# Reading a nanobody interface, mutation by mutation

The target is an FMN-binding domain-containing protein from *Amedibacterium intestinale*, possibly a single domain of it.

Target sequence: MEGSAQVTQDNGEITTAKVILKDNKIQEVSIDETVADVDKTKKQLQNSYGMKQASSIGKEWYEQVLFFEDYVKTHGIENIKTDEKGKSVNEDLKTGCTIRVDTFIEAIKQAEMDAKNKK

Starting nanobody (VHH): QVQLVESGGGLVQAGGSLRLSCAASGAISRFHVTTWFRQAPGKEREFVAAVHKDLDDGTYLPSVKGRFTISRDNAKNTVYLQMSSLKPEDTAVYYCGGGVFSRSSGAEVYRYWGQGTQVTVSS

Predicted complex (target, then binder):
Amino acid sequence: MEGSAQVTQDNGEITTAKVILKDNKIQEVSIDETVADVDKTKKQLQNSYGMKQASSIGKEWYEQVLFFEDYVKTHGIENIKTDEKGKSVNEDLKTGCTIRVDTFIEAIKQAEMDAKNKK
Amino acid sequence: QVQLVESGGGLVQAGGSLRLSCAASGAISRFHVTTWFRQAPGKEREFVAAVHKDLDDGTYLPSVKGRFTISRDNAKNTVYLQMSSLKPEDTAVYYCGGGVFSRSSGAEVYRYWGQGTQVTVSS
């Protein structure tokens, strides 16, 4: 079952989640975000998004999102805990993803509901 | 156009503190990354600190980590560099810069450099 959802952040950037569910588990997940006034997304920009130099783990936004996607396919989203700024406090997730993930989790939840409600 | 103006430099004794400011003439929210560099006489410009709009913490040159803190305040259109435990080796002209994205190419461009502010740390 396939689902998709969008969450608009306070700064106007839009998080899109797409999921494929099998046996009520996330088999595939894709997260991307828009960039204001640019015709490319953060994934499309890759290193041109410019996060790597300011990242404490030296990873670009797209690299951290790919790590998050793999983490979700393995562990689901139910045990991901976030601080007051939306960053994960899970030590294993933090090794590869220190960016805000609360909007990712919300978008995935909405995409799961979308997948379950189709047809 | 948009200018960046550094301020807050001066002469300080070793062990002292200074806060540098980088004021933008336009909306600082246009910068996806903000960076401090420094250049001492006869040396190349050296990265000091950066903060990205999507991150809470900055990154730092190893020799200043734990002593310097970069932050940004979008409401005041200002980036700060709080410097403490200053050493004579920190003597330099400090510059701020901002990264923006070209709409047409999506490439990051460092466009906005200030004139710098002198920091002198006496022993």

The site centres on target Tyr49, Met51 and Ala54, bordered by charged target residues including Glu13, Asp39, Lys42, Lys85 and Lys87. The starting binder meets it with its CDR2 and CDR3 loops. Numbering runs sequentially along each chain, without an antibody scheme, and residues belong to the binder unless marked as the target's.

All structures and outcomes are computed, not measured, and reflect how a predictive model rates each variant's interface. Each trial mutates the current lead, initially the starting nanobody, and only a variant that ranks better replaces it.

## 1. K53S and E108I

Lys53 in CDR2 forms a salt bridge with target Glu13, close to the like charge of target Lys42. Glu108 in CDR3 has no steady contact. The double mutant ranks far worse and cannot be placed reliably on the target. Losing the bridge is a plausible cause, though neither mutation is tested alone.

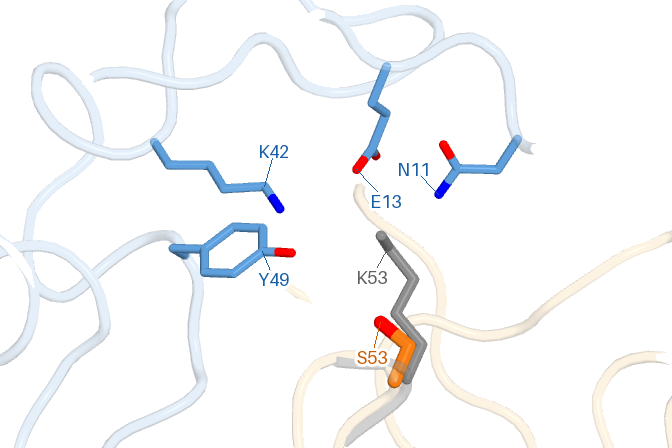
K53S, with the old side chain in gray, the new in orange, and target Asn11, Glu13, Lys42 and Tyr49 in blue. Dashes in these pictures mark polar contacts in a single prediction; the text goes by what most predictions agree on, which may be fewer bonds.

## 2. V51I and D54N

In CDR2, Val51 grazes target Ala54. Asp54 pairs with target Lys42, hydrogen-bonds to target Tyr49 and rests against that ring and target Met51, with the like-charged target Glu13 nearby. These mutations are predicted to be very harmful, leaving the binding mode uncertain. Asparagine keeps aspartate's shape without its charge, so the salt bridge may matter.

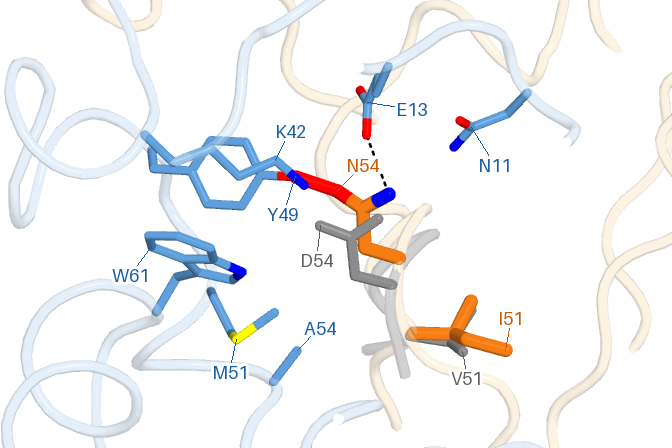
D54N and V51I near target Glu13, Lys42, Tyr49, Met51 and Ala54.

## 3. L55I, D56E and F101Y

Leu55 in CDR2 lies against target Met51, Ala54 and Ser55, while Asp56 touches target Lys85 and pairs with target Lys87. Phe101 in CDR3 covers target Val38, Leu45, Ser48 and Tyr49. The variant ranks worse.

Ile55 keeps the same partners, Glu56 shifts its bridge to target Lys85, and Tyr101 hydrogen-bonds to the backbone of target Tyr49. These conservative changes may disturb the fit, but none can be singled out.

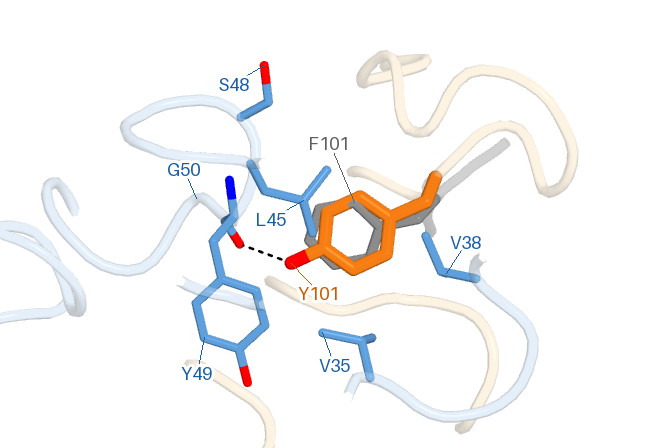
F101Y among target Val35, Val38, Leu45, Ser48 and Tyr49.

## 4. V51Y, L55M and G106A

Val51 and Leu55 both meet target Ala54, the former only lightly, and Gly106 in CDR3 skims target Val38, Leu45 and Ser48. The combination is predicted to be harmful. Tyr51 finds no steady partner, and Met55 trades target Ala54 for target Ile99. Asp56 loses its bridge to target Lys87 as Asp57 gains one, suggesting that the added bulk shifts CDR2.

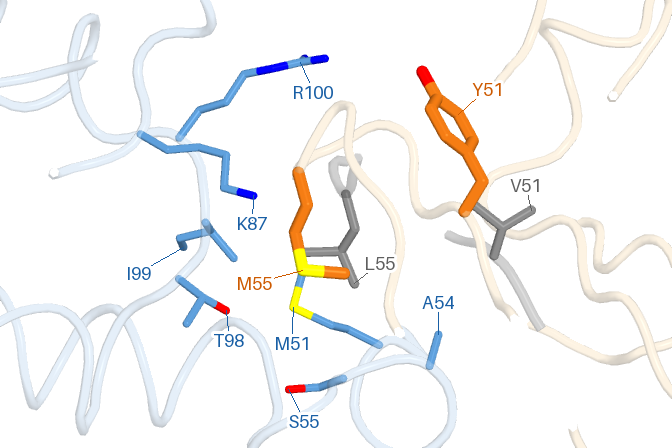
L55M and V51Y with target Met51, Ala54, Ser55, Lys87 and Ile99.

## 5. D54E, L55M and E108T

Asp54 engages target Lys42 and Tyr49, Leu55 sits against target Met51, and Glu108 has no regular partner. This trio ranks far worse, with no dependable model of the complex. Glutamate retains the charge but adds a carbon, so length may matter at position 54, although the accompanying mutations cloud that inference.

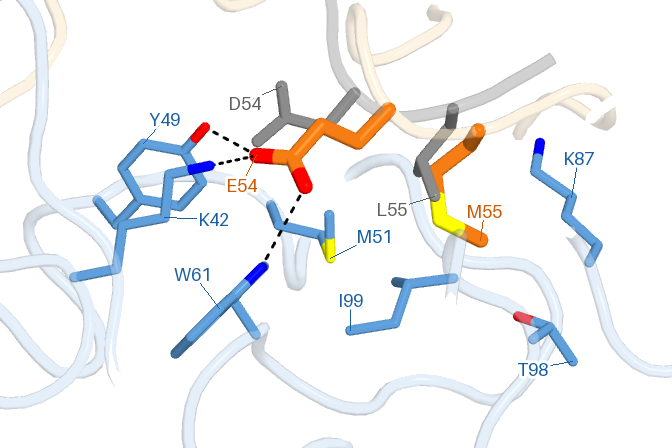
D54E and L55M beside target Lys42, Tyr49, Met51 and Ile99.

## 6. F101L and V109P

Phe101 spreads across target Val38, Leu45, Ser48 and Tyr49, whereas Val109, also in CDR3, makes no lasting contact. The pair is predicted to be helpful, and both mutations enter the current lead.

Leu101 contacts only target Val38 and Tyr49, Pro109 has no steady partner, and His32 in CDR1 gains a hydrogen bond to the backbone of target Tyr49. The smaller leucine may seat more easily, or proline may stiffen the loop.

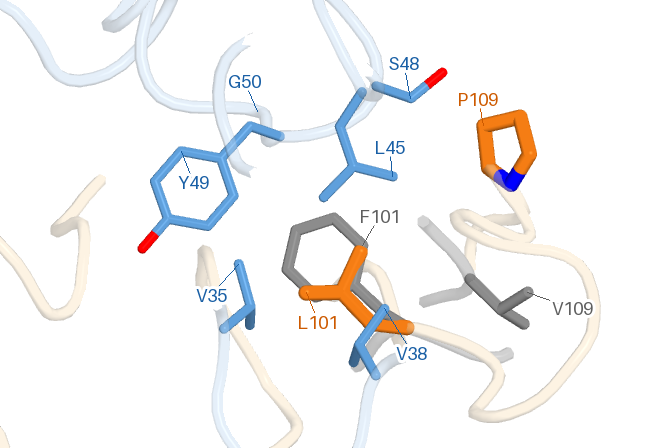
F101L and V109P with target Val38, Leu45, Ser48 and Tyr49.

## 7. D54V and S105F

Asp54 still holds target Lys42 and Tyr49, and Ser105 in CDR3 makes a backbone hydrogen bond to target Lys40. Against the current lead, the result ranks far worse, and its docking is unreliable. Valine can supply neither of aspartate's polar interactions, a likely cost, though the bulky phenylalanine could also contribute.

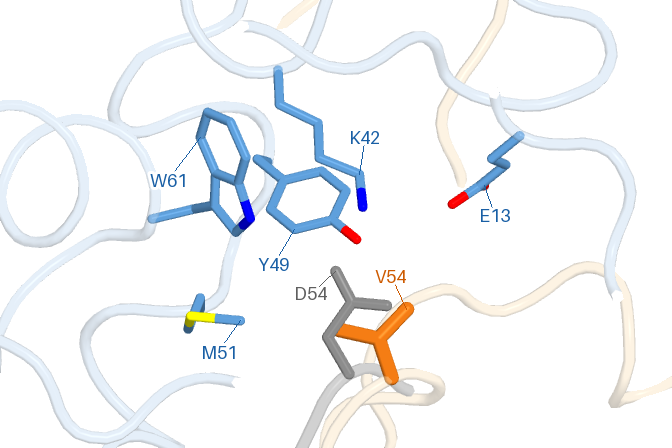
D54V near target Glu13, Lys42, Tyr49 and Met51.

## 8. A107G

Ala107 in CDR3 just brushes target Ser48. Removing its methyl group gives a design that ranks better and becomes the current lead.

Gly107 itself makes only faint contact, but Gly106 gains a backbone hydrogen bond to target Lys40. Arg103 moves its backbone bond from target Asp39 to target Asp37, and His32 meets target Val35. Glycine's flexibility probably lets the loop settle differently, so the benefit may come through its neighbours.

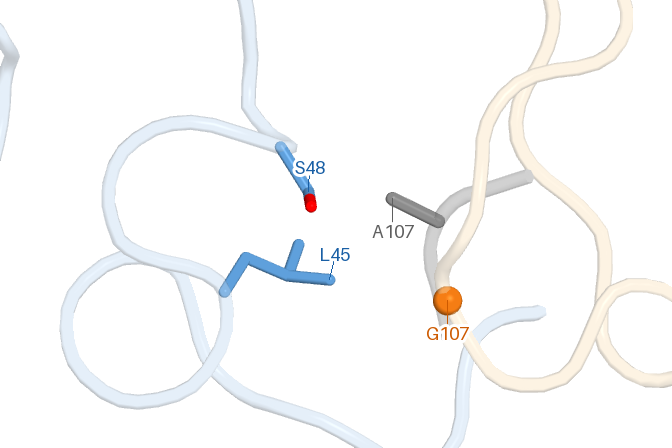
A107G beside target Leu45 and Ser48.

## 9. S104R

Ser104 in CDR3 has no consistent contact with the target. Arginine here is predicted to be harmful. It finds no partner either, and Thr59 in CDR2 loses its packing against target Ser55. The contacts offer no clear explanation.

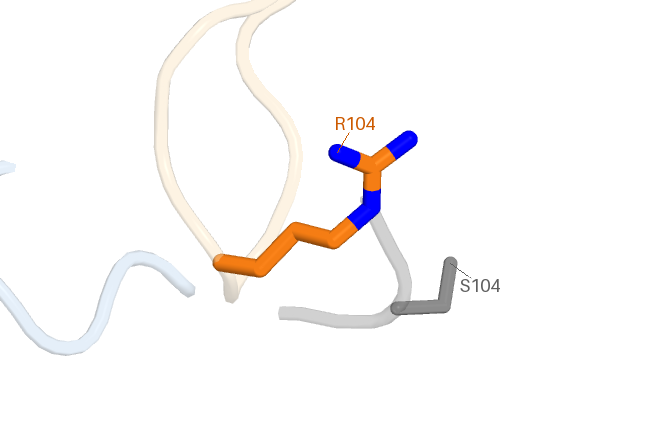
S104R, with the old binder laid onto the new pose and no target residue close enough to draw.

## 10. D56N

In the current lead, Asp56 forms salt bridges with both target Lys85 and Lys87. The amide version ranks worse. Asn56 still leans on target Lys85, but both bridges disappear. Because this lone mutation nearly preserves shape, it points to negative charge as the useful feature beside these lysines.

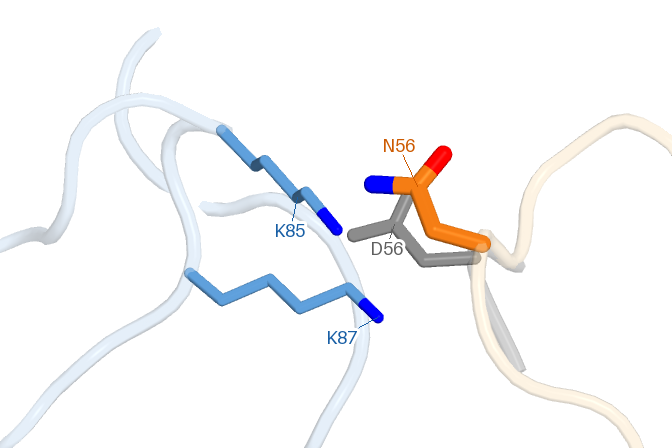
D56N next to target Lys85 and Lys87.

## 11. V33L

Val33 in CDR1 lightly touches target Gly50. The mutation is predicted to be harmless but brings no gain, so it is not kept. Leu33 also reaches target Gln53 and Ala54, perhaps too loosely to count, while Gly106 loses its bond to target Lys40.

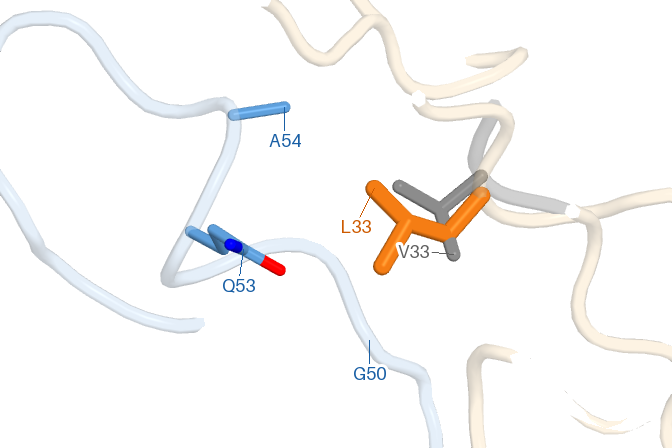
V33L facing target Gly50, Gln53 and Ala54.

## 12. D54S and D57Q

Asp54 bridges to target Lys42 and both bonds to and rests against target Tyr49. Asp57 in CDR2 only grazes target Ala54. Replacing both acids ranks worse.

Ser54 retains just the hydrogen bond, and neighbouring Lys53 loses its links to target Glu13 and Tyr49. Aspartate may therefore organize a polar network that serine only partly preserves, although D57Q could share the blame.

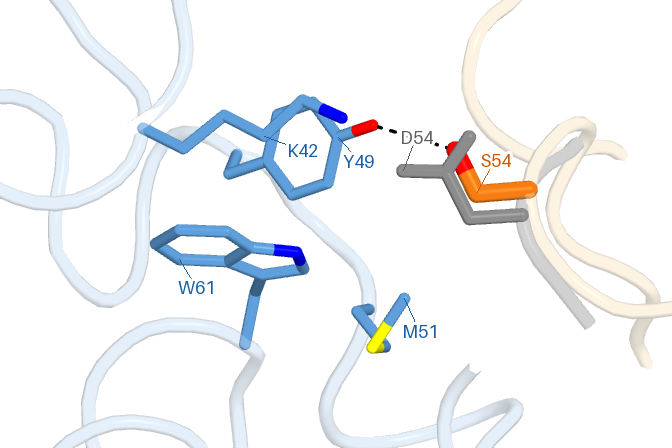
D54S with target Lys42, Tyr49, Met51 and Trp61.

## 13. K53R, G99E and E108R

Lys53 pairs with target Glu13 and hydrogen-bonds to target Tyr49. In CDR3, Gly99 lacks a steady contact and Glu108 now skims target Ser48. The variant ranks about the same, and the current lead stays. Arg53 reproduces lysine's interactions, suggesting that either cation serves. Glu99 only brushes target Gln53, and Arg108 has no stable partner.

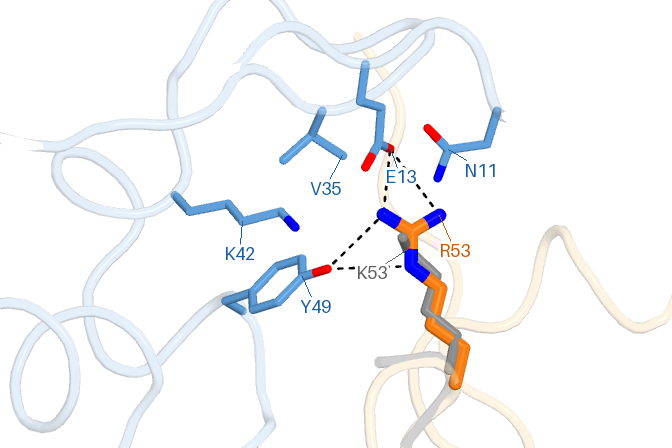
K53R among target Asn11, Glu13, Val35, Lys42 and Tyr49.

## 14. T35K, L55Q and G107S

Thr35 in CDR1 grazes target Gln53, Leu55 covers target Met51, Ala54 and Ser55, and Gly107 skims target Leu45 and Ser48. Together the mutations are predicted to be harmful.

Gln55 loses target Ala54, and Arg103's backbone bond returns to target Asp39. A polar amide may suit this largely nonpolar patch poorly, or serine may undo the loop adjustment that glycine allows. The effect of Lys35 cannot be separated from these.

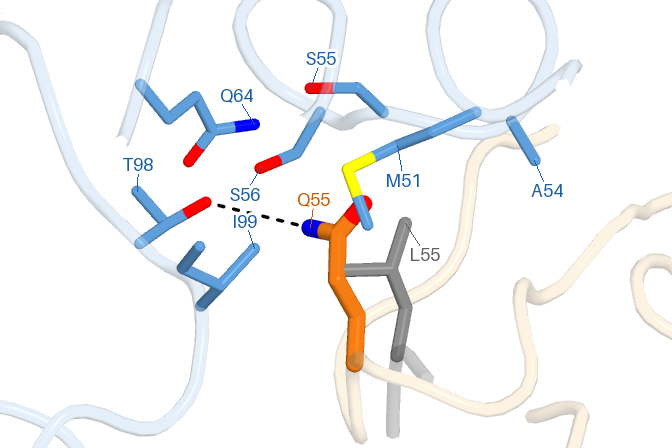
L55Q near target Met51, Ala54, Ser55 and Ile99.

## 15. V33L and D57E

Val33 and Asp57 make marginal contacts with target Gly50 and Ala54, respectively. Lengthening both leaves the ranking essentially unchanged, and neither mutation is kept. Both new side chains remain loosely engaged, which may explain the indifference. Elsewhere, Pro109 meets target Ser48 as Thr59 leaves target Ser55.

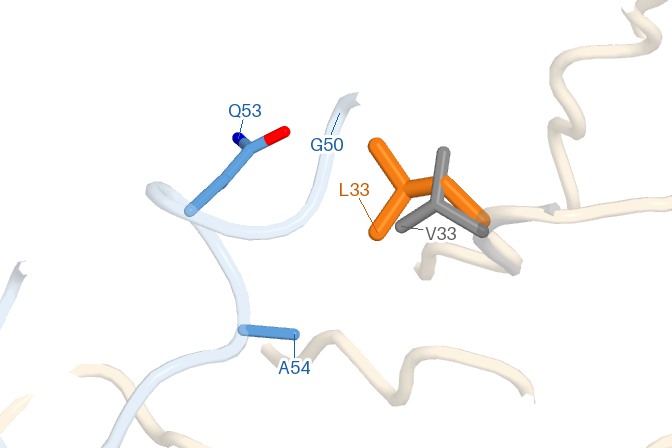
V33L alongside target Gly50, Gln53 and Ala54.

## 16. G99E

Gly99 has no regular partner on the target. Glutamate alone is predicted to be neutral, so the current lead stands. Glu99 grazes target Gln53, which now rests against Val33 instead of framework Phe47. This looks like an even exchange, with no salt bridge for the added charge.

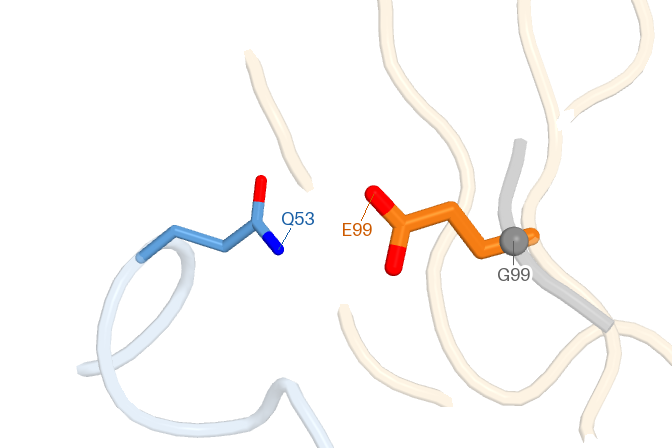
G99E next to target Gln53.

## 17. T35G

Thr35 makes only glancing contact with target Gln53. Without its side chain, the design ranks worse. Gly35 has no steady contact, His32 loses its packing against target Val35 and Tyr49, and Thr59's hydrogen bond moves along the target backbone. Threonine may support the binding surface from within the nanobody.

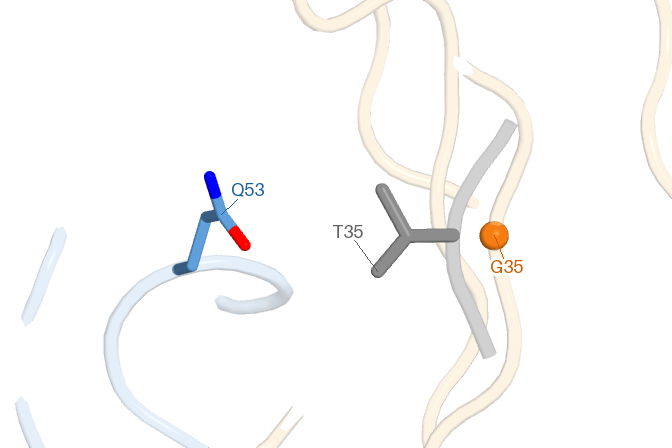
T35G near target Gln53.

## 18. V33L, K53R and Y110V

Val33 brushes target Gly50, Lys53 engages target Glu13 and Tyr49, and Tyr110 in CDR3 has no lasting contact. The combination ranks better, and all three mutations are kept.

Leu33 now packs against target Gln53, Arg53 preserves lysine's interactions, and Val110 has no steady partner. V33L alone is neutral, as is the earlier set containing K53R. The gain may therefore reflect an indirect effect of Y110V or cooperation among the three.

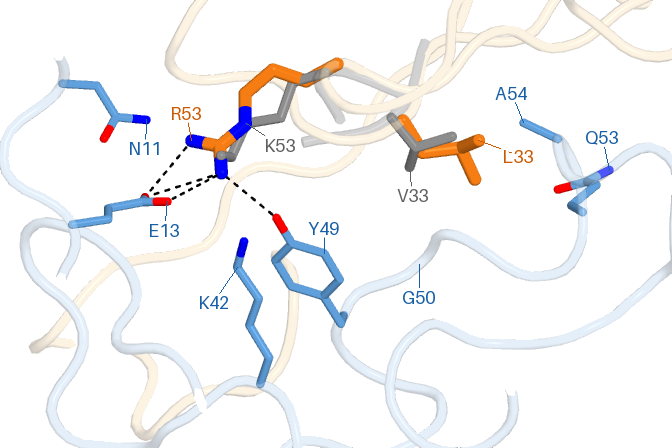
K53R and V33L with target Glu13, Lys42, Tyr49, Gly50 and Gln53.

## The resulting design

The best design comes from trial 18 and carries V33L, K53R, F101L, A107G, V109P and Y110V. It ranks far better than the start, and its interface is predicted with confidence.

Final sequence: QVQLVESGGGLVQAGGSLRLSCAASGAISRFHLTTWFRQAPGKEREFVAAVHRDLDDGTYLPSVKGRFTISRDNAKNTVYLQMSSLKPEDTAVYYCGGGVLSRSSGGEPVRYWGQGTQVTVSS

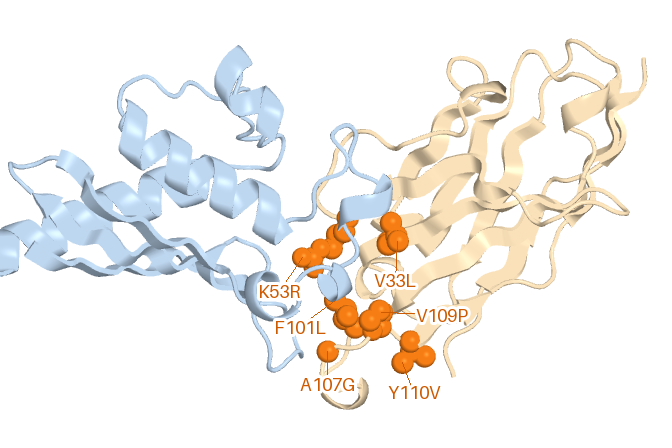
The whole final complex, with the target in pale blue, the binder in pale orange and side chains that differ from the start as orange spheres.

## What this target wants from a binder

The predictions favor a CDR2 that matches the site's charges: lysine or arginine at 53 for target Glu13, aspartate at 54 for target Lys42 and Tyr49, and aspartate at 56 for target Lys85 and Lys87. Between the acids, Leu55 covers target Met51 and Ala54. His32, His52 and Leu101 surround target Tyr49, while Leu33, Phe47, Ala50 and Thr59 gather around target Gln53 and Ala54.

In CDR3, the models favor glycine at 107 and leucine at 101 together with proline at 109, with Arg103 supplying a positive charge for target Asp39.

They argue against neutralizing Asp56, removing the Thr35 side chain or placing arginine at 104. Every variant that replaces Asp54 or Leu55, or removes the charge at 53, also ranks worse. Those mutations always come with others, but on these predictions the safer course is to preserve that CDR2 chemistry and adjust the loops around it.